# Side-chain replacements in a minibinder against ribosome-binding factor A

The target was ribosome-binding factor A from the Parcubacteria group.

Target sequence: MNDSRRQNKVAEAIAHQAGEFLVRYVRGGGALITVTHADIAPDLKQVTIFVSVLPKTLEEKTLKALKRLRTDFHDYLKAKTVLRNVPTVDFAIDLGEHNRQRIDELTRKDITRGDSYTRKP

Starting minibinder: SREEVEETSESLMKEIKAIKDPKERRRQLRESKREMKRQIRMRGDRVKRYKNDSPEFKEYKKMVLKMVKEMLKAVDEIFAEAKKELEEAEAQ

Here is the predicted structure of the unmutated complex.
């Protein structure tokens, strides 16, 4: 119970600092980059920062750029937090945003492709 | 910032203008606008959720919420102009 609350508070603080880091030090290069959340391991030694990227075609390039900044963000965290042991940082694309976009596409496809509402044999 | 919106919108418009079907272009324009606004709103939602009483955070939160408001307005303006341009090109 209390450990889960502590993990959530730490993850929220790190996600906040990631958002601030991106605003201050990362130029998107034609992409909009947004921190969606952070997941911290139960032992608090590893954290993954999840981001959403627009346009989608720039996700891979953007993720590579962010991964090159892992050490810089780790140092930023050391300067900005009181954490005794700052977790190892990684970045990832938020697949939850992909799933939401995919649901929207399927709903649009159903409306657009509604030429048959009965299953074809 | 407005500059982020402008740069990202240029990237999106390049992709949208490459679509040959006008109906699909219009659909992608609407979808791109919606997705862009959703991302910008997430920044605002994050600072609203984050619990911190420090004066430094309160100032940062105020800055972000103002930036979100300005960015959302810029999206509306830029995409309205893009829609007009595409409609005019289709009419010719």
């Amino acid at each position: 119970m209390n450990d889960s609350r502590r993990q959530n508070k730490v993850a929220e603080a790190i996600a906040h600092q990631a958002g601030e880091f991106l605003v201050r030090y990362v130029r998107g290069g034609g992409a909009l980059i947004t921190v969606t959340h952070a997941d911290i391991a139960p032992d608090l030694k590893q954290v993954t920062i999840f981001v959403s990227v627009l346009p989608k075609t720039l996700e891979e390039k953007t993720l590579k750029a962010l991964k090159r900044l892992r050490t810089d963000f780790h140092d930023y965290l050391k300067a900005k937090t009181v954490l005794r042991n700052v977790p190892t940082v990684d970045f990832a694309i938020d697949l939850g945003e992909h799933n939401r976009q995919r649901i929207d596409e399927l709903t649009r496809k159903d409306i657009t492709r509604g030429d048959s509402y009965t299953r074809k044999p | 910032s407005r500059e982020e919106v402008e740069e990202t919108s240029e990237s999106l418009m390049k992709e949208i203008k490459a679509i040959k079907d006008p109906k699909e272009r219009r659909r992608q324009l609407r979808e791109s606008k919606r997705e862009m606004k959703r991302q910008i709103r997430m920044r605002g939602d994050r600072v609203k959720r984050y619990k911190n009483d420090s004066p430094e955070f309160k100032e940062y939160k105020k800055m972000v919420l103002k930036m979100v408001k300005e960015m959302l307005k810029a999206v509306d303006e830029i995409f309205a102009e893009a829609k007009k341009e595409l409609e005019e090109a289709e009419a010719q």

All structures and binding effects described here were computed with a model, and none was measured.

## Round 1: Y60L + M67Q

With Y60L + M67Q, both in the binder's third helix, the modelled interaction became much weaker, and the starting sequence remained the working design. Y60 had rested against target H16 and E20, whereas the smaller leucine kept only E20. M67 had made no consistent contact, and glutamine merely grazed target V23. Losing the aromatic ring was a plausible cost, but a polar residue at 67 might also have disturbed the binder's own packing.

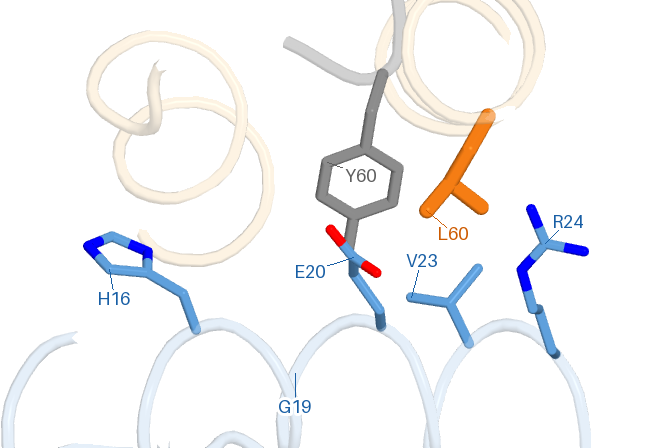
Y60L beside target H16, E20 and V23, with the old side chain in gray, the new one in orange and target residues in blue. Each close-up shows one of several predicted models, with close polar atoms joined by dashes; the text counts only contacts that most of the models share.

## Round 2: S11N + R43K

The pair S11N + R43K was predicted to be beneficial and entered the working design. In the first helix, N11 did what serine had done, hydrogen bonding to the backbone of target G30 and lying against P55. In the second, K43 preserved arginine's bond to the target I33 backbone, adding contact with target L32 and a hydrogen bond to T34.

The binder also shifted, separating its E4 from target L32 and breaking the bond from its R46 to the target V35 backbone. The shorter lysine may have fitted this strand better, but neither replacement could be credited alone.

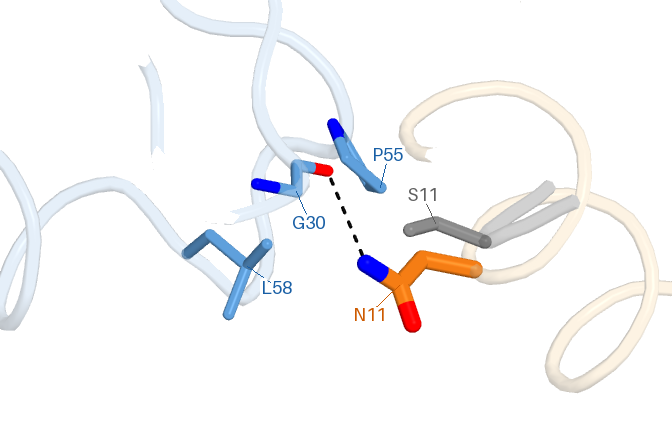
S11N near target G30, P55 and L58.

## Round 3: Y50H

Y50H, in the loop between the binder's second and third helices, was predicted to be neutral and was not kept. Tyrosine had touched both A13 and H16 on a target helix, while histidine reached only H16. The contact with target A13 therefore seemed to contribute little.

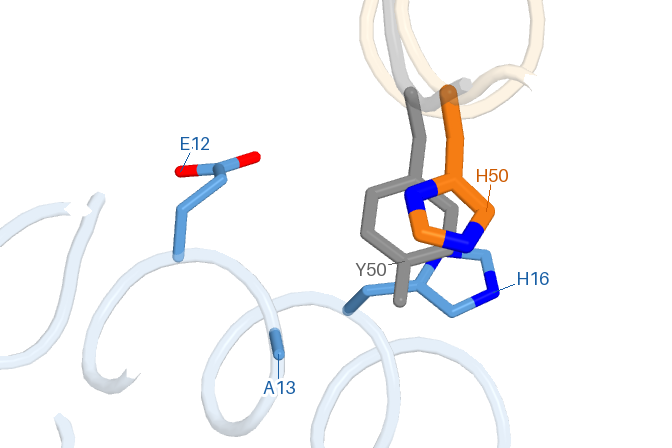
Y50H facing target E12, A13 and H16.

## Round 4: R46V + Y60V

The R46V + Y60V variant underperformed the working design by a wide margin in silico and was dropped. R46, in the second helix, had formed a salt bridge with target E12 and a hydrogen bond to the T36 backbone; valine simply sat against T36. Y60 had covered target H16, E20 and V23 and bonded to the E20 backbone, but valine scarcely reached that helix.

Valine is short, has no side-chain hydrogen bond donor and is a poor helix former, so either site could have suffered. Y60 had now been removed twice with a large predicted loss, though never on its own.

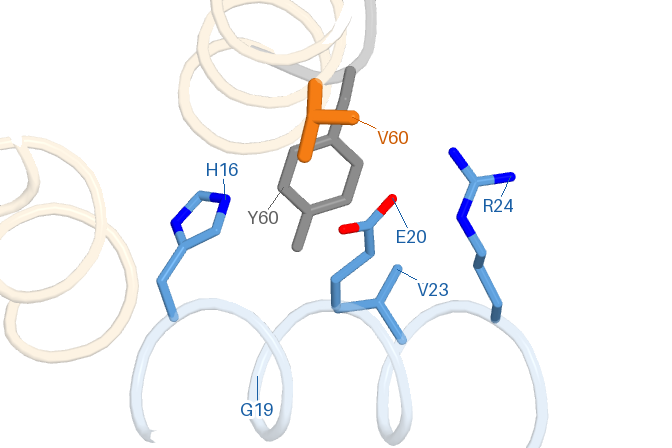
Y60V opposite target H16, E20, V23 and R24.

## Round 5: R38N

R38N left the modelled interaction essentially unchanged, so arginine stayed. From the second helix, R38 had made a salt bridge with target E97 while pressing against the positively charged R100. Asparagine engaged neither. An attraction and a repulsion were removed together and may have roughly cancelled.

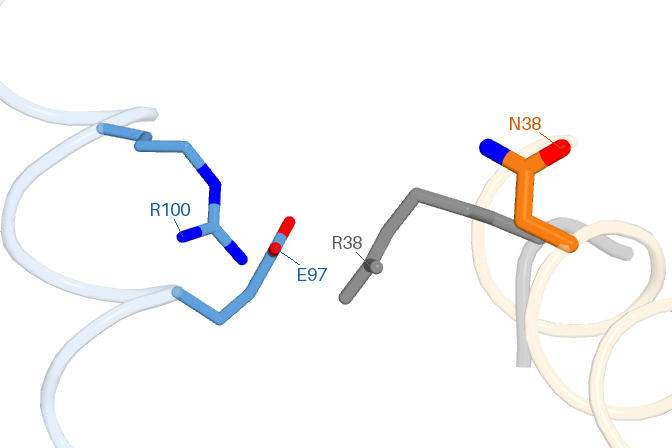
R38N with target E97 and R100.

## Round 6: Q39L

Q39L made the modelled interaction stronger and was carried forward. This second-helix glutamine had hydrogen bonded to target T34 and S52 and touched L54. Leucine instead nestled against L32, T34 and S52 on the target's strands, with its backbone bonding to T34. Elsewhere, binder L12 picked up target L54, while binder K43 lost its contact with target L32 and its bond to T34.

The gain despite fewer side-chain hydrogen bonds suggested that this patch preferred a close nonpolar fit. A buried amide must give up its bonds to water, a cost that leucine avoids.

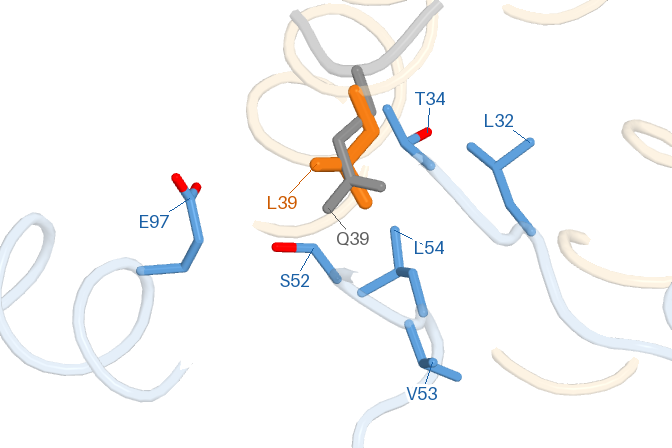
Q39L among target L32, T34, S52 and L54.

## Round 7: L39K + R41K

Combining L39K + R41K gave a design expected to be a weaker binder, and it was set aside. K39 hydrogen bonded to target S52 and lay along S52 and L54, but abandoned leucine's contacts with target L32 and T34. R41 had only brushed target Y117, and K41 found no regular partner. A charge on the partly hydrophobic patch at 39 seemed the likelier cause, although the pair did not isolate it.

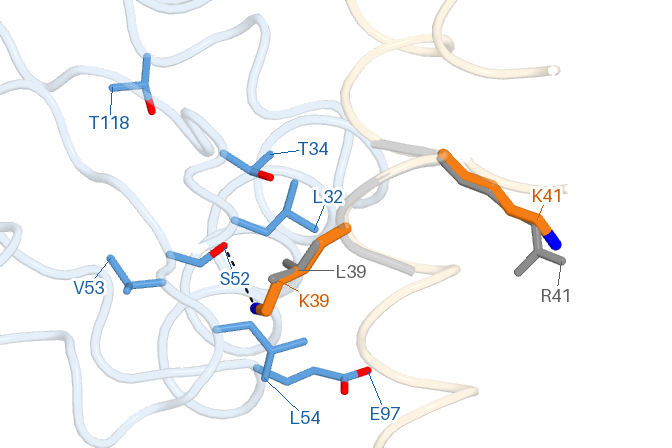
L39K + R41K with target L32, T34, S52 and L54.

## Round 8: M71I

By the model, M71I made the design far less likely to bind, so methionine was retained. M71, in the third helix, had been only marginally in touch with target L32, and isoleucine had no lasting contact. Binder T8 even gained a bond to the target G30 backbone, and binder E15 a contact with target P55. These contacts did not explain the loss; perhaps the β-branched side chain fitted poorly within the binder's helical bundle.

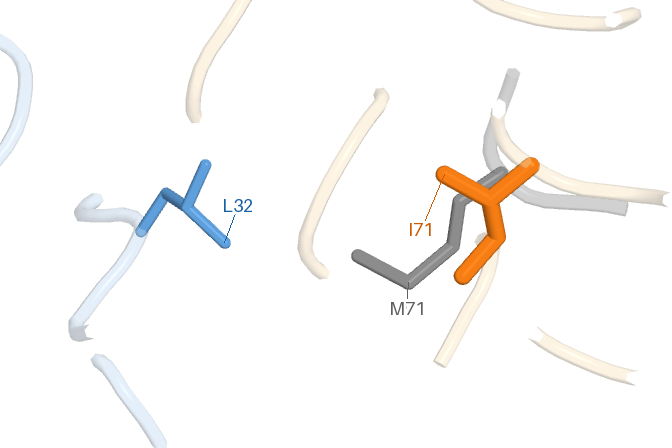
M71I near target L32.

## Round 9: R46W

R46W was predicted to be deleterious and was not adopted. In the working design, arginine touched target A15 and bonded to the T36 backbone. Tryptophan spread over target A15, H16 and T36 and bonded to the V35 backbone instead. Meanwhile, binder F57 and Y60 both lost their hold on target H16. The bulky indole appeared to win its contacts at the expense of the third helix.

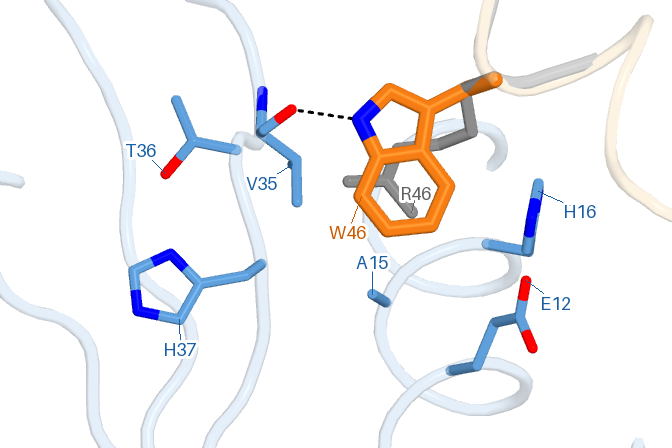
R46W beside target A15, H16, V35 and T36.

## Round 10: Y50Q

Y50Q performed about as well as the working design in silico, and tyrosine stayed. Like histidine earlier, glutamine kept target H16 and let go of A13. Binder Y60 also slipped off target H16 without evident cost. Position 50 apparently did not require an aromatic ring.

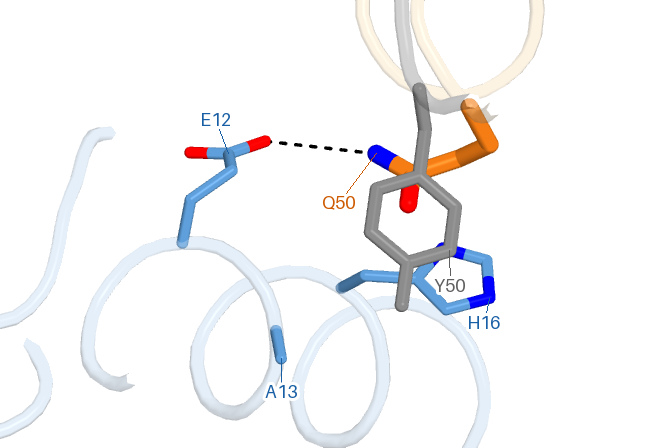
Y50Q next to target E12, A13 and H16.

## Round 11: L12E

The modelled interaction weakened with L12E, which was discarded. From the first helix, leucine had contacted both L54 and P55 of the target, while glutamate retained only P55. Binder T8 and L39 gained contact with target L54, and binder R46 formed a salt bridge with target E12, but these did not compensate. A carboxylate was probably a poor match for two nonpolar side chains that offered it no countercharge.

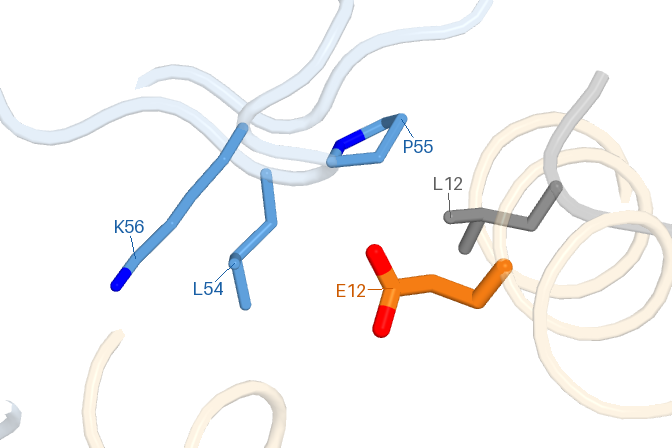
L12E against target L54, P55 and K56.

## Round 12: E35P + L39K

E35P + L39K was predicted to be strongly deleterious, leaving the working design as it was. E35 had made only glancing contact with target L54 and Q101, while L39 had been seated on target L32, T34 and S52. The model could not place the variant reliably, so its new contacts could not be read. Proline lacks the backbone NH that a helix needs and may have distorted the second helix, compounding the loss of leucine.

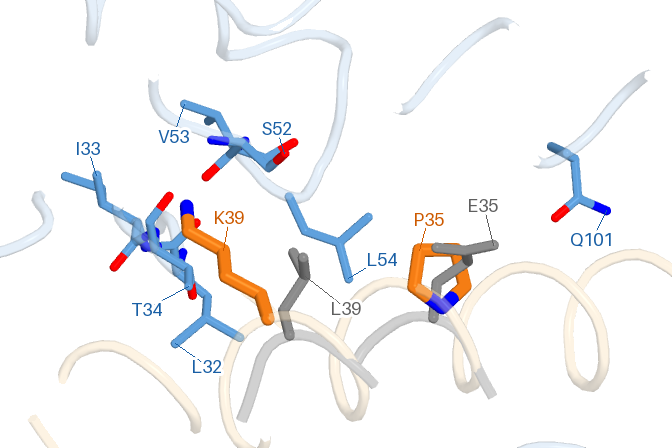
E35P + L39K superimposed on the earlier design's pose, near target L32, T34, S52, L54 and Q101.

## Round 13: F57Q

The model rated F57Q as neutral, and it was not taken forward. In the third helix, phenylalanine had leaned on target H16, whereas glutamine hydrogen bonded to H16 and E20. Binder R46 gained a salt bridge with target E12, and binder E56 gained one with target R24 while approaching the like-charged E20. Polar interactions seemed able to substitute for the ring here without improving on it.

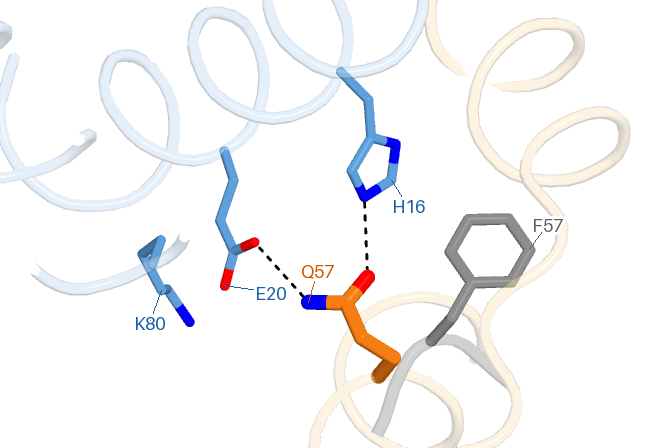
F57Q with target H16, E20 and K80.

## Round 14: R34E + I40P

The R34E + I40P variant was expected to be a much weaker binder and was rejected. Binder position 34 had no persistent target contact with either side chain. I40 had packed against target L32, which proline hardly reached. The pose moved: binder M36 and M71 met target L32, binder T8 bonded to the target G30 backbone, and binder R38 lost its salt bridge with target E97. Proline within the second helix was the natural suspect, though the charge reversal could also have contributed.

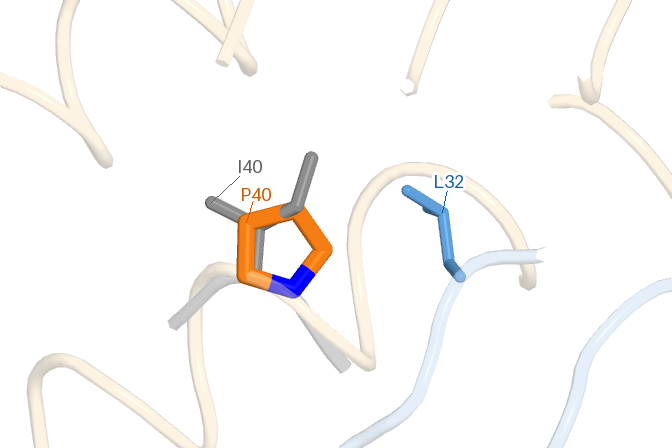
I40P beside target L32.

## Round 15: R34Q + L39K

R34Q + L39K badly underperformed in silico, and neither replacement was kept. Binder position 34 again had no stable contact before or after. K39 once more gave up target L32 and T34 for a hydrogen bond to S52 and contact with L54. Every variant containing L39K had lost ground, which pointed to lysine as a liability. The contacts did not explain why this pair fared worse than L39K + R41K; R34 may have helped stabilize the binder itself.

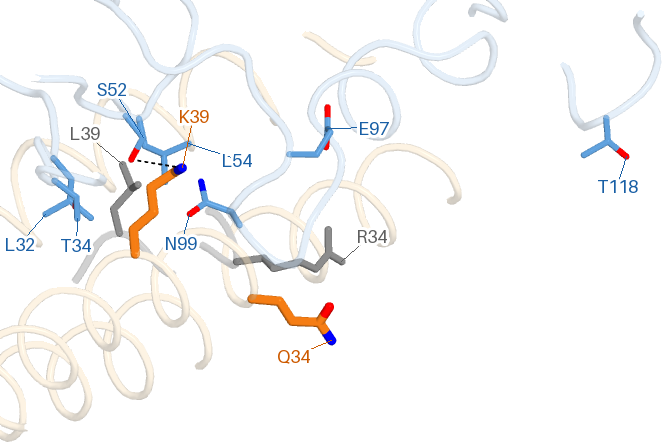
R34Q + L39K with target L32, T34, S52 and L54.

## Round 16: R41N

R41N made no appreciable difference to predicted binding, and arginine remained. Asparagine lost the faint contact with target Y117. Elsewhere, salt bridges appeared from binder R46 to target E12 and from binder E56 to target K80, with E56 also nearing the negative charge of target E20. Position 41 seemed peripheral to the interface.

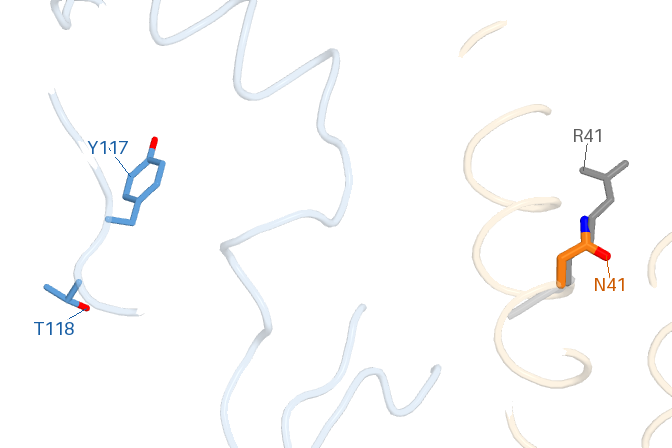
R41N near target Y117 and T118.

## The final design: S11N + Q39L + R43K

The best design carried S11N + R43K from round 2 and Q39L from round 6. It was expected to be a far stronger binder than the starting design, and its interface was predicted with confidence.

Final sequence: SREEVEETSENLMKEIKAIKDPKERRRQLRESKREMKRLIRMKGDRVKRYKNDSPEFKEYKKMVLKMVKEMLKAVDEIFAEAKKELEEAEAQ

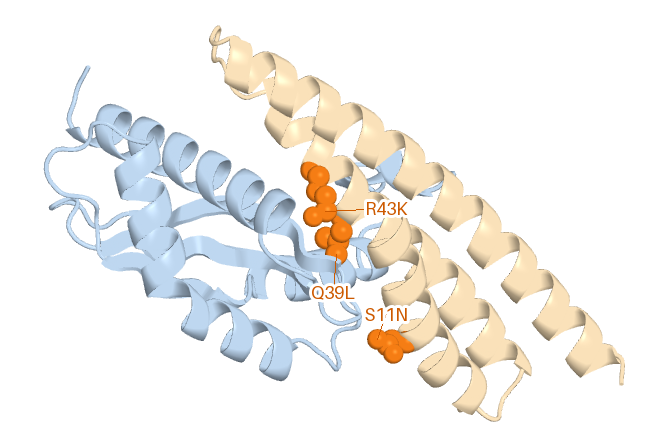
The final complex, with the target in pale blue, the binder in pale orange and the side chains changed by S11N + Q39L + R43K as orange spheres.

## What the predictions favored against this target

The predictions favored an unbroken second helix laid across the target's strands. Binder M36, L39, I40 and M42 supplied nonpolar surface for target L32, T34, T36, S52 and L54, and leucine at 39 was the only improvement traced to a single replacement. Alongside them, the long hydrogen bond donors K43 and R46 reached the target backbone at I33 and T36.

On one flank, the binder's small polar T8 and N11 bonded to the target backbone, its hydrophobic L12 covered target L54 and P55, and its E15 bonded to target T57. N11 and K43 were supported only as a pair. On the other flank, binder Y60 lay along target H16, E20 and V23, and its large ring looked worth keeping, on evidence from paired replacements. Binder positions 38, 41, 50 and 57 tolerated the polar alternatives tried, without predicted gain.

Within the binder, the model disfavored glutamate at 12, tryptophan at 46 and especially isoleucine at 71, even though that position hardly met the target. The combined replacements also argued against lysine at 39, smaller aliphatic side chains at 46 and 60, and proline in the second helix.